# Antibody variants against a Variovorax winged helix protein

The target is a winged helix DNA-binding domain-containing protein from Variovorax.

Target sequence: MPLYFLMKLKHVQLPLRVNTPEEIRLVSVLKATGLIEAEIHALESIGRYIPSQAATVICITEEGTAKLDSWIGDRAPIRRRA

Starting antibody Fv (each chain numbered sequentially; H: heavy, L: light, target residues unprefixed): VH: QVQLQESGPGLVKPSETLSLTCTVSGFSVSDHRLHWVRQAPGKGLEWLGVILQSGSTEYNTPFTSRLTISVDTSKNQFSLKLSSVTAADTAVYYCARRSLAALDHWGQGTLVTVSS VL: EIVLTQSPDFQSVTPKEKVTITCRASQSVNHLLHWYQQKPDQSPKLLIKHISQLESGIPSRFSGSGSGTDFTLTINSLEAEDAATYYCQQSKSYPWTFGQGTKLEIK

Predicted complex (target, then binder):
């Protein structure tokens, strides 16, 4: 689970477009697990001159927020429980 | 082609349980979350709830004690049960598909009348 | 819970005129504000998602704008088939909520 990437998404303005293979892979995993809503742009036939696939992260879902809160709480339990 | 179809009894007696099924085609229920929305005659749209990817549910506050939303992936179906109905639950009930945090496809709706 | 308040509740408009419908949120919904059209005896139809992104097959006379808490649906050069009730909707947080609706009639 690429929770480090999800934490980074929490701190950037959405929507966010990403276009590196690693970022697209991480977006695909987070989308498939229901932690974000995102579009994977598979319009390779239309945009063959456009460099590679791209993805757009629309939002972090409430499941994604809850997953981050649980993960952060486990790493620093004395700070808060809410 | 994406299609959603609500089905179930059109008439339900007070205090009984309203039970509806949403049958979908053109996509898998595992790929998209489905939401339930209703509309009382002459009134606006009221969000009821959703079943999340994790299998847990989110319900609108007035319905938390009466509403059950479930999914059957083998039948490509979503279901809604609303217990202890009254005349105030008379409405057209819609299932709607979530995509990119919006409801991009809706069923045709089914009228459920709660009457003695 | 995020309350969405639309204005006006009702508007009667001459064909080919410009129509503006507003939606105000009780707190920020970021970009997660959407517009639906519901014609009489029909299901709602998604027109615009994410403030301003027009759905496929929706005429270009429809547009959306705004940010945060204040949003606008605009219909340029109204047509007779645009007579409907319009709803804004937020998907920022549960419970998801709709505006009360704006009924649009054609003179």
């Amino acid at each position: 689970m690429p929770l480090y990437f999800l934490m980074k998404l929490k701190h950037v303005q959405l929507p966010l477009r990403v276009n590196t293979p690693e970022e697209i892979r991480l977006v695909s995993v987070l989308k498939a697990t229901g932690l974000i809503e995102a579009e994977i742009h598979a319009l390779e036939s239309i945009g063959r001159y456009i460099p590679s696939q791209a993805a757009t992260v629309i939002c972090i879902t409430e499941e994604g927020t809850a997953k981050l809160d649980s993960w952060i709480g486990d790493r620093a339990p004395i700070r808060r429980r809410a | 082609q994406v299609q959603l179809q609500e089905s179930g009894p059109g008439l339900v007696k007070p205090s009984e349980t309203l039970s509806l099924t949403c049958t979908v085609s053109g996509f898998s229920v595992s790929d998209h979350r489905l939401h339930w929305v209703r509309q009382a005659p002459g009134k606006g749209l009221e969000w009821l709830g959703v079943i999340l990817q994790s299998g847990s549910t989110e319900y609108n506050t007035p319905f938390t004690s009466r509403l059950t939303i479930s999914v059957d992936t083998s039948k490509n179906q979503f279901s809604l049960k609303l217990s202890s109905v009254t005349a105030a639950d008379t409405a057209v009930y819609y299932c709607a598909r979530r995509s990119l945090a919006a409801l991009d496809h809706w069923g045709q709706g089914t009228l459920v009348t709660v009457s003695s | 819970e995020i309350v969405l308040t639309q204005s006006p509740d009702f508007q009667s408009v001459t064909p080919k005129e410009k129509v503006t419908i507003t939606c105000r949120a009780s707190q920020s919904v970021n970009h997660l504000l959407h517009w639906y059209q519901q014609k009489p005896d029909q299901s709602p139809k998604l027109l615009i998602k994410h403030i301003s992104q027009l759905e496929s097959g929706i005429p270009s006379r429809f547009s959306g704008s705004g940010s945060g808490t204040d949003f606008t649906l605009t219909i340029n050069s109204l047509e007779a088939e645009d007579a409907a009730t319009y709803y804004c909707q937020q998907s920022k947080s549960y419970p998801w909520t709709f505006g009360q609706g704006t009924k649009l009639e054609i003179k």

All structures and binding effects here are computed, not measured, and may be mistaken.

## The heavy-chain loops and the target's glutamates

H:Leu100 lies against the target's Ala38 and Glu39, and its backbone hydrogen-bonds to Glu37. What does changing H:leucine 100 to lysine do to binding? Predicted binding falls far below that of the starting design. No reliable pose emerges, but this strand may need a nonpolar partner despite its acidic residues.

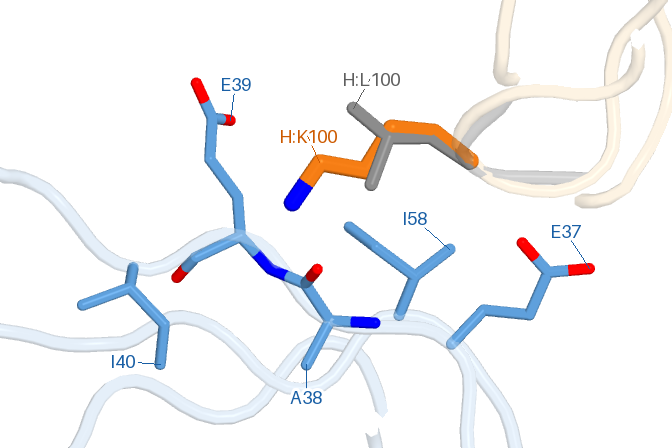
H:leucine 100 to lysine is overlaid on the earlier pose near Glu37, Ala38 and Glu39, with the old side chain gray, the new orange and target residues blue. Here and below, any dashes link polar atoms that lie close in one sampled model; the text follows the consensus of the predictions, so the two can differ.

H:Leu52 rests on Glu63, while H:Ser99 grazes Glu37. Would a mutant with H:leucine 52 to tyrosine and H:serine 99 to arginine outcompete the starting design? No, it is predicted to lose badly. Its placement is uncertain, and either larger side chain could be crowding the interface.

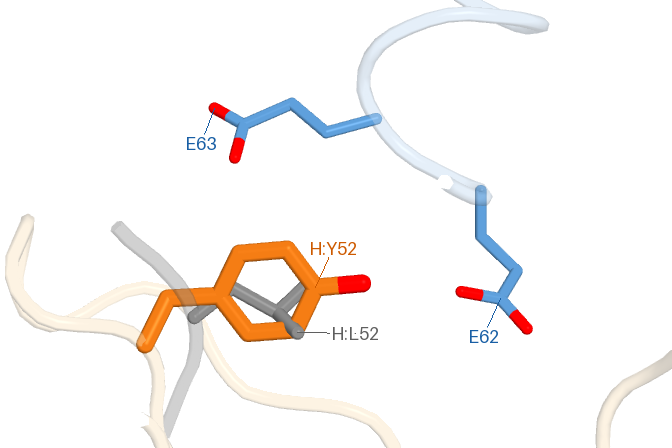
H:leucine 52 to tyrosine is shown beside Glu62 and Glu63.

H:Ala101 sits against Glu37 and makes a backbone hydrogen bond to it. Is it true that H:alanine 101 to aspartate weakens binding? Yes, predicted binding drops sharply. No dependable pose results, plausibly because the added carboxylate repels Glu37.

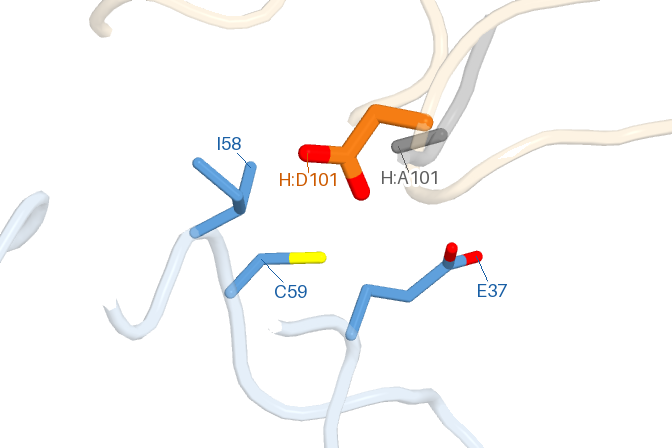
H:alanine 101 to aspartate is overlaid on the earlier pose near Glu37, Ile58 and Cys59.

H:Arg33 forms a salt bridge with Glu63, and H:Arg98 forms one with Glu37. What do H:arginine 33 to tyrosine and H:arginine 98 to methionine do together? They greatly weaken modelled binding and leave the pose unresolved. Losing two charge pairs is the likely cause, though their shares cannot be separated.

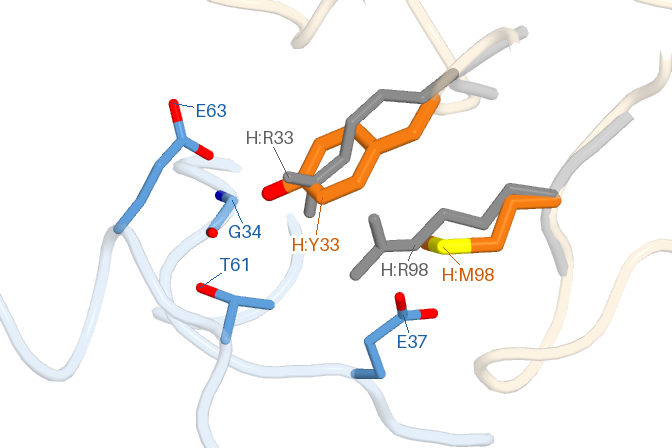
H:arginine 33 to tyrosine and H:arginine 98 to methionine are overlaid on the earlier pose near Glu37 and Glu63.

H:Gln53 hydrogen-bonds to the backbone of Ala32. Would a mutant with H:glutamine 53 to arginine outcompete the starting design? Yes, it is predicted to, and it becomes the best design so far. Arginine keeps that bond and adds a backbone hydrogen bond to Glu63, and its charge probably suits the acidic surroundings. Elsewhere, H:Arg33 gains contact with Thr61, H:Leu52 with Glu62, and L:His31 with the Leu14 backbone, while L:Leu32 leaves Cys59 and L:Tyr94 loses its backbone bond to Glu62.

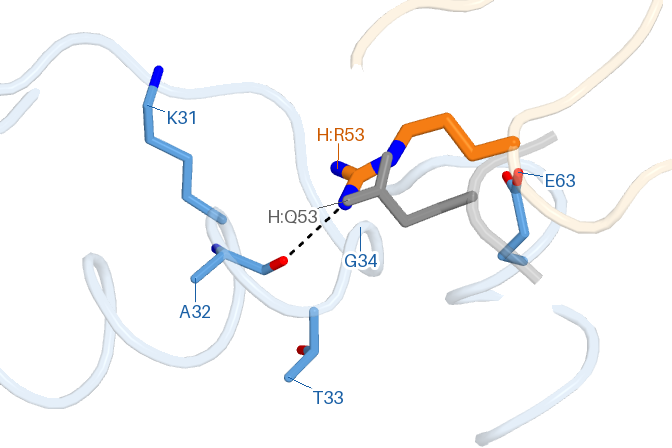
H:glutamine 53 to arginine is shown with Ala32, Gly34 and Glu63.

## The surface shared by both chains

H:Leu52 now contacts Glu62 and Glu63, while L:Tyr94 leans on Glu62 and hydrogen-bonds to it. Is it true that H:leucine 52 to alanine with L:tyrosine 94 to phenylalanine weakens binding? No, predicted binding barely shifts, and neither edit is kept. Alanine only brushes the glutamates, and phenylalanine retains the packing without the hydrogen bond, suggesting that the lost contacts matter little.

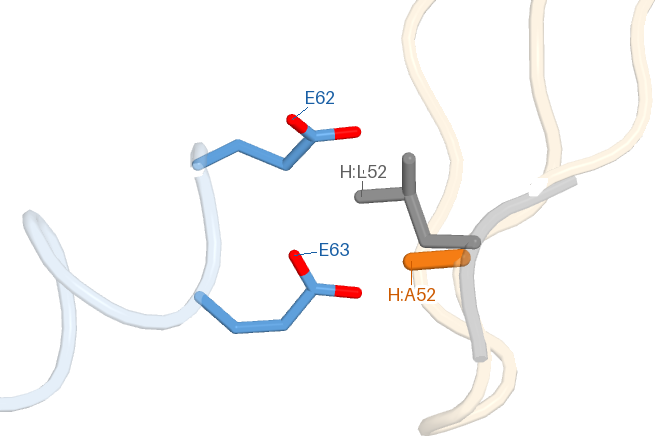
H:leucine 52 to alanine is shown beside Glu62 and Glu63.

H:Ala101 bonds through its backbone to Glu37. L:His31 nestles against Leu14, Pro15 and Ile58, hydrogen-bonding to the backbones of Leu14 and Ile58. What do H:alanine 101 to lysine and L:histidine 31 to methionine do to binding? They are predicted to weaken it severely, with no trustworthy pose. Methionine cannot reproduce histidine's hydrogen bonds, although either edit could be responsible.

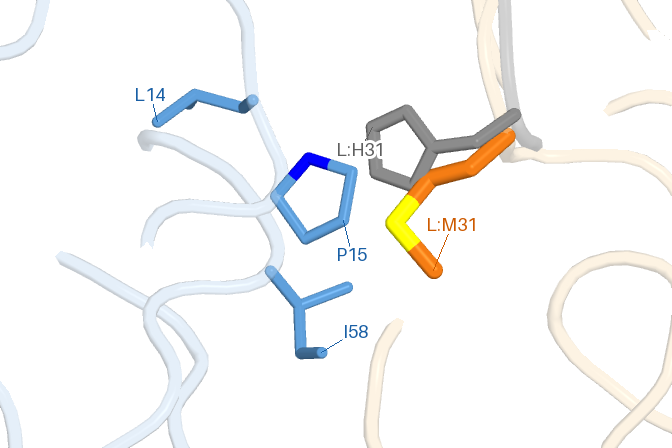
L:histidine 31 to methionine is shown with Leu14, Pro15 and Ile58.

With those same contacts at stake, would H:alanine 101 to asparagine plus L:histidine 31 to methionine beat the best design so far? No, this mutant is expected to lose heavily, and its pose is also unclear. The shared methionine edit is the natural suspect, but it has not been isolated.

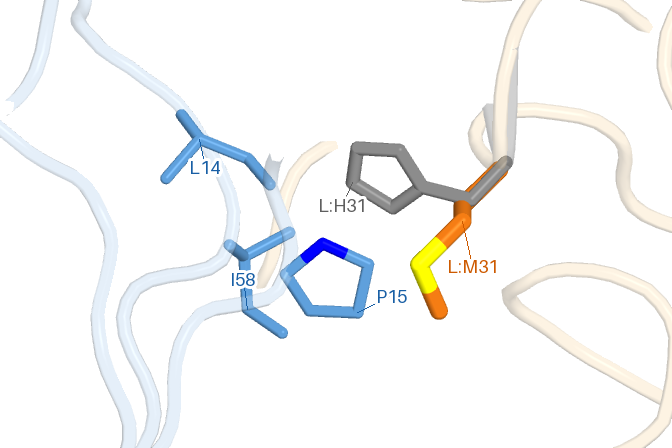
L:histidine 31 to methionine is overlaid on the earlier pose near Leu14, Pro15 and Ile58.

H:Arg98 now forms salt bridges with both Glu37 and Glu62. Is it true that H:arginine 98 to phenylalanine makes a weaker binder? Yes, a far weaker one by prediction. The mutant cannot be placed reliably, probably because a neutral ring cannot replace a charge linking two carboxylates.

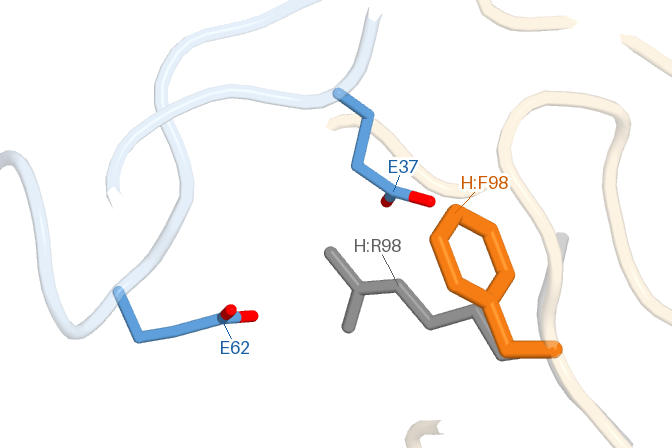
H:arginine 98 to phenylalanine is overlaid on the earlier pose near Glu37 and Glu62.

H:Ser99 skims Glu37, to which H:Ala101 makes its backbone bond. What do H:serine 99 to tyrosine and H:alanine 101 to lysine do to binding? They strengthen predicted binding, and both join H:Arg53 in the best design so far. Tyrosine only grazes Glu37 and Glu39, while lysine keeps the backbone bond and reaches Cys59. Its reach and charge may explain the gain, though the edits come together. Tolerance of lysine here also casts more suspicion on the earlier L:Met31.

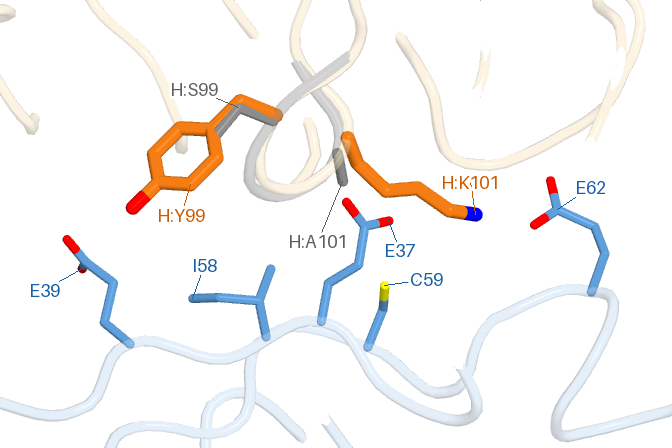
H:serine 99 to tyrosine and H:alanine 101 to lysine are shown with Glu37, Glu39 and Cys59.

## The stretch from Ile58 to Glu63

L:His50 rests against Ile58. Would a mutant with L:histidine 50 to aspartate outcompete the best design so far? No, it is predicted to fall far behind, without a settled pose. Aspartate probably gives up the ring's packing while bringing negative charge toward an acidic surface.

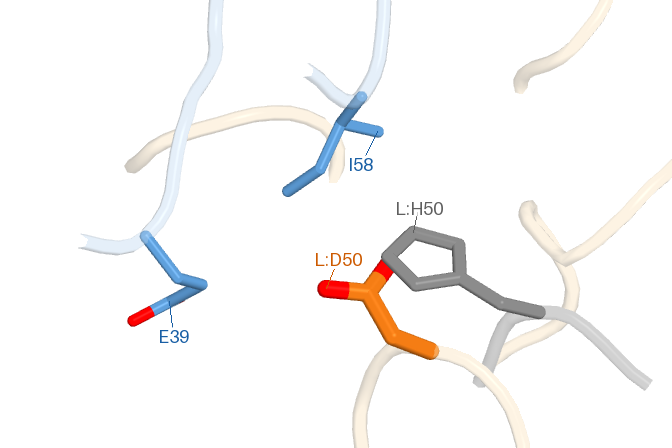
L:histidine 50 to aspartate is shown with Glu39 and Ile58.

H:Arg33 pairs with Glu63, touches Thr61 and hydrogen-bonds to the Gly34 backbone. Is it true that H:arginine 33 to histidine weakens binding? Yes, computed binding is much weaker. The new contacts are uncertain, but histidine, shorter and mostly neutral, seems unlikely to do all three jobs.

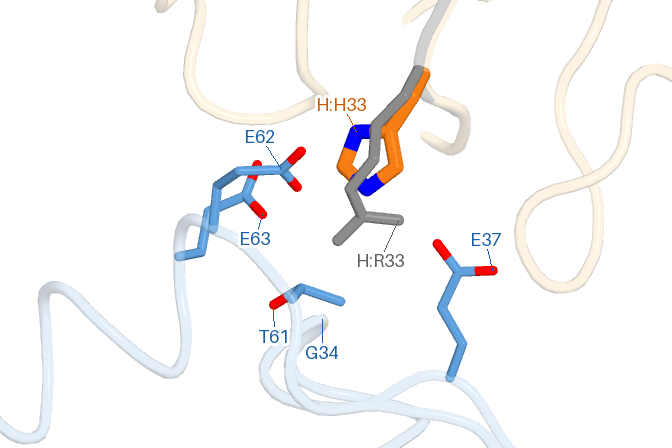
H:arginine 33 to histidine is shown with Gly34, Thr61 and Glu63.

## CDR-H3 and the strand at Glu37

H:Tyr99 makes only glancing contact with Glu37 and Glu39. What does H:tyrosine 99 to asparagine do to binding? It improves predicted binding, so asparagine enters the best design so far. The new residue merely brushes Glu37, and the contacts do not explain the gain.

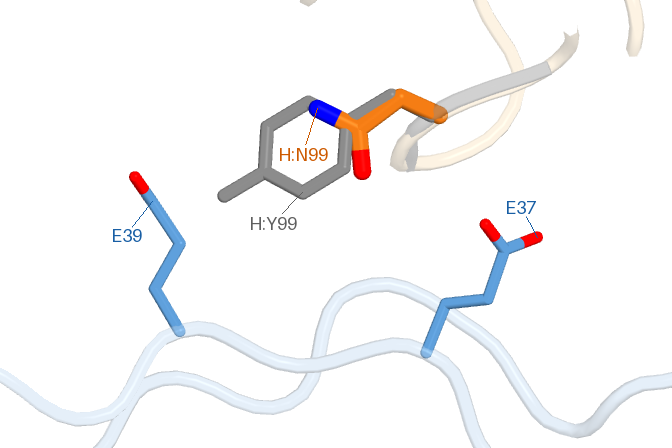
H:tyrosine 99 to asparagine is shown beside Glu37 and Glu39.

H:Ser54 scarcely reaches Glu63, while H:Leu100 covers Glu37 through Glu39 and keeps its backbone bond to Glu37. Would H:serine 54 to proline with H:leucine 100 to asparagine beat the best design so far? No, the mutant is predicted to lose by a wide margin and has no convincing pose. Lost leucine packing would fit the earlier lysine result at this position, but proline could also distort CDR-H2.

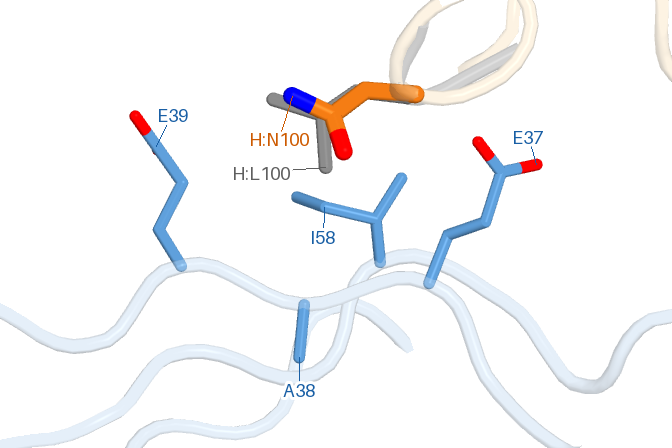
H:leucine 100 to asparagine is overlaid on the earlier pose near Glu37, Ala38 and Glu39.

H:Lys101 touches Cys59 and bonds through its backbone to Glu37. Is it true that H:lysine 101 to arginine makes a weaker binder? Yes, predicted binding weakens, so lysine stays. Arginine preserves both contacts and adds a hydrogen bond to the Ile60 backbone and a salt bridge with Glu62. These contacts leave the loss unexplained, a reminder that more interactions need not mean a better design.

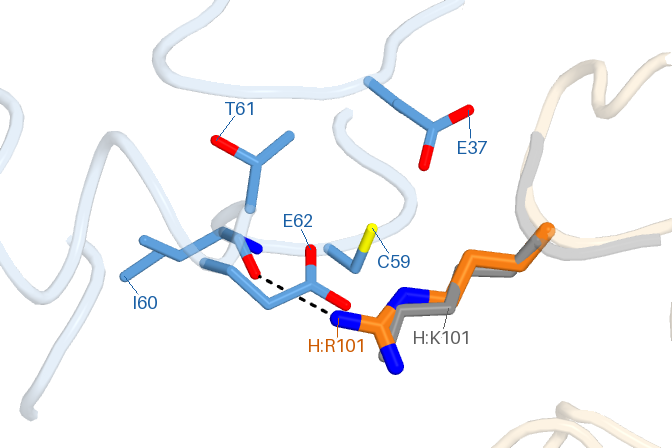
H:lysine 101 to arginine is shown with Glu37, Cys59, Ile60 and Glu62.

H:Lys101 still contacts Glu37 and Cys59, and L:Gln53 lightly touches Glu39. What do H:lysine 101 to alanine and L:glutamine 53 to threonine do to binding? They weaken modelled binding, and neither is kept. Alanine retains the backbone bond but loses Cys59, and threonine makes no lasting contact. This fits a useful role for lysine, although the light-chain edit may contribute.

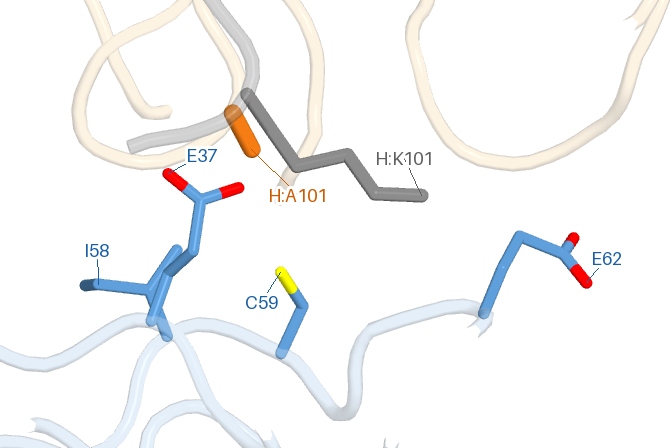
H:lysine 101 to alanine is shown with Glu37, Cys59 and Glu62.

## The whole interface

The best design overall differs from the start by H:glutamine 53 to arginine, H:serine 99 to asparagine and H:alanine 101 to lysine. It is predicted to bind far better than the start, and its interface is modelled with moderate confidence.

Its sequence: VH: QVQLQESGPGLVKPSETLSLTCTVSGFSVSDHRLHWVRQAPGKGLEWLGVILRSGSTEYNTPFTSRLTISVDTSKNQFSLKLSSVTAADTAVYYCARRNLKALDHWGQGTLVTVSS VL: EIVLTQSPDFQSVTPKEKVTITCRASQSVNHLLHWYQQKPDQSPKLLIKHISQLESGIPSRFSGSGSGTDFTLTINSLEAEDAATYYCQQSKSYPWTFGQGTKLEIK

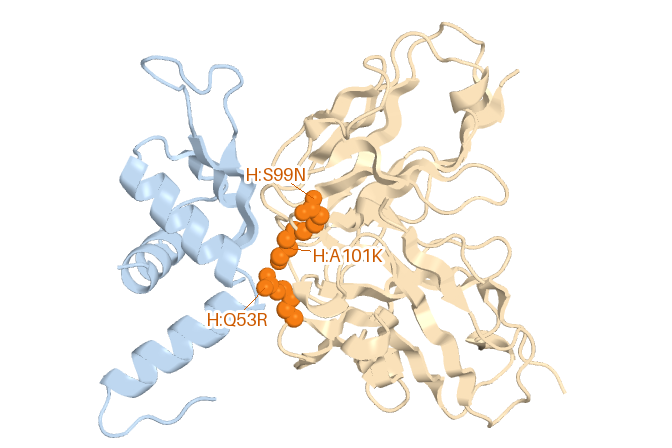
The final complex is shown with the target pale blue, the binder pale orange and side chains that differ from the start as orange spheres.

The predictions favor well-placed positive charge facing Glu37, Glu62 and Glu63. H:Arg33 and H:Arg98 supply the salt bridges, H:Arg53 improves on glutamine, and lysine is preferred to arginine at H:101. They also favor keeping nonpolar H:Leu100 along the target strand, L:His50 against Ile58, and probably L:His31 for its bonds to the target backbone. Asparagine beats tyrosine at H:99 for unclear reasons, while H:Leu52 and L:Tyr94 tolerate being trimmed together.

The changes to avoid, by these predictions, are aspartate at H:101 or L:50, lysine at H:100, and replacing either salt-bridging arginine with a neutral side chain.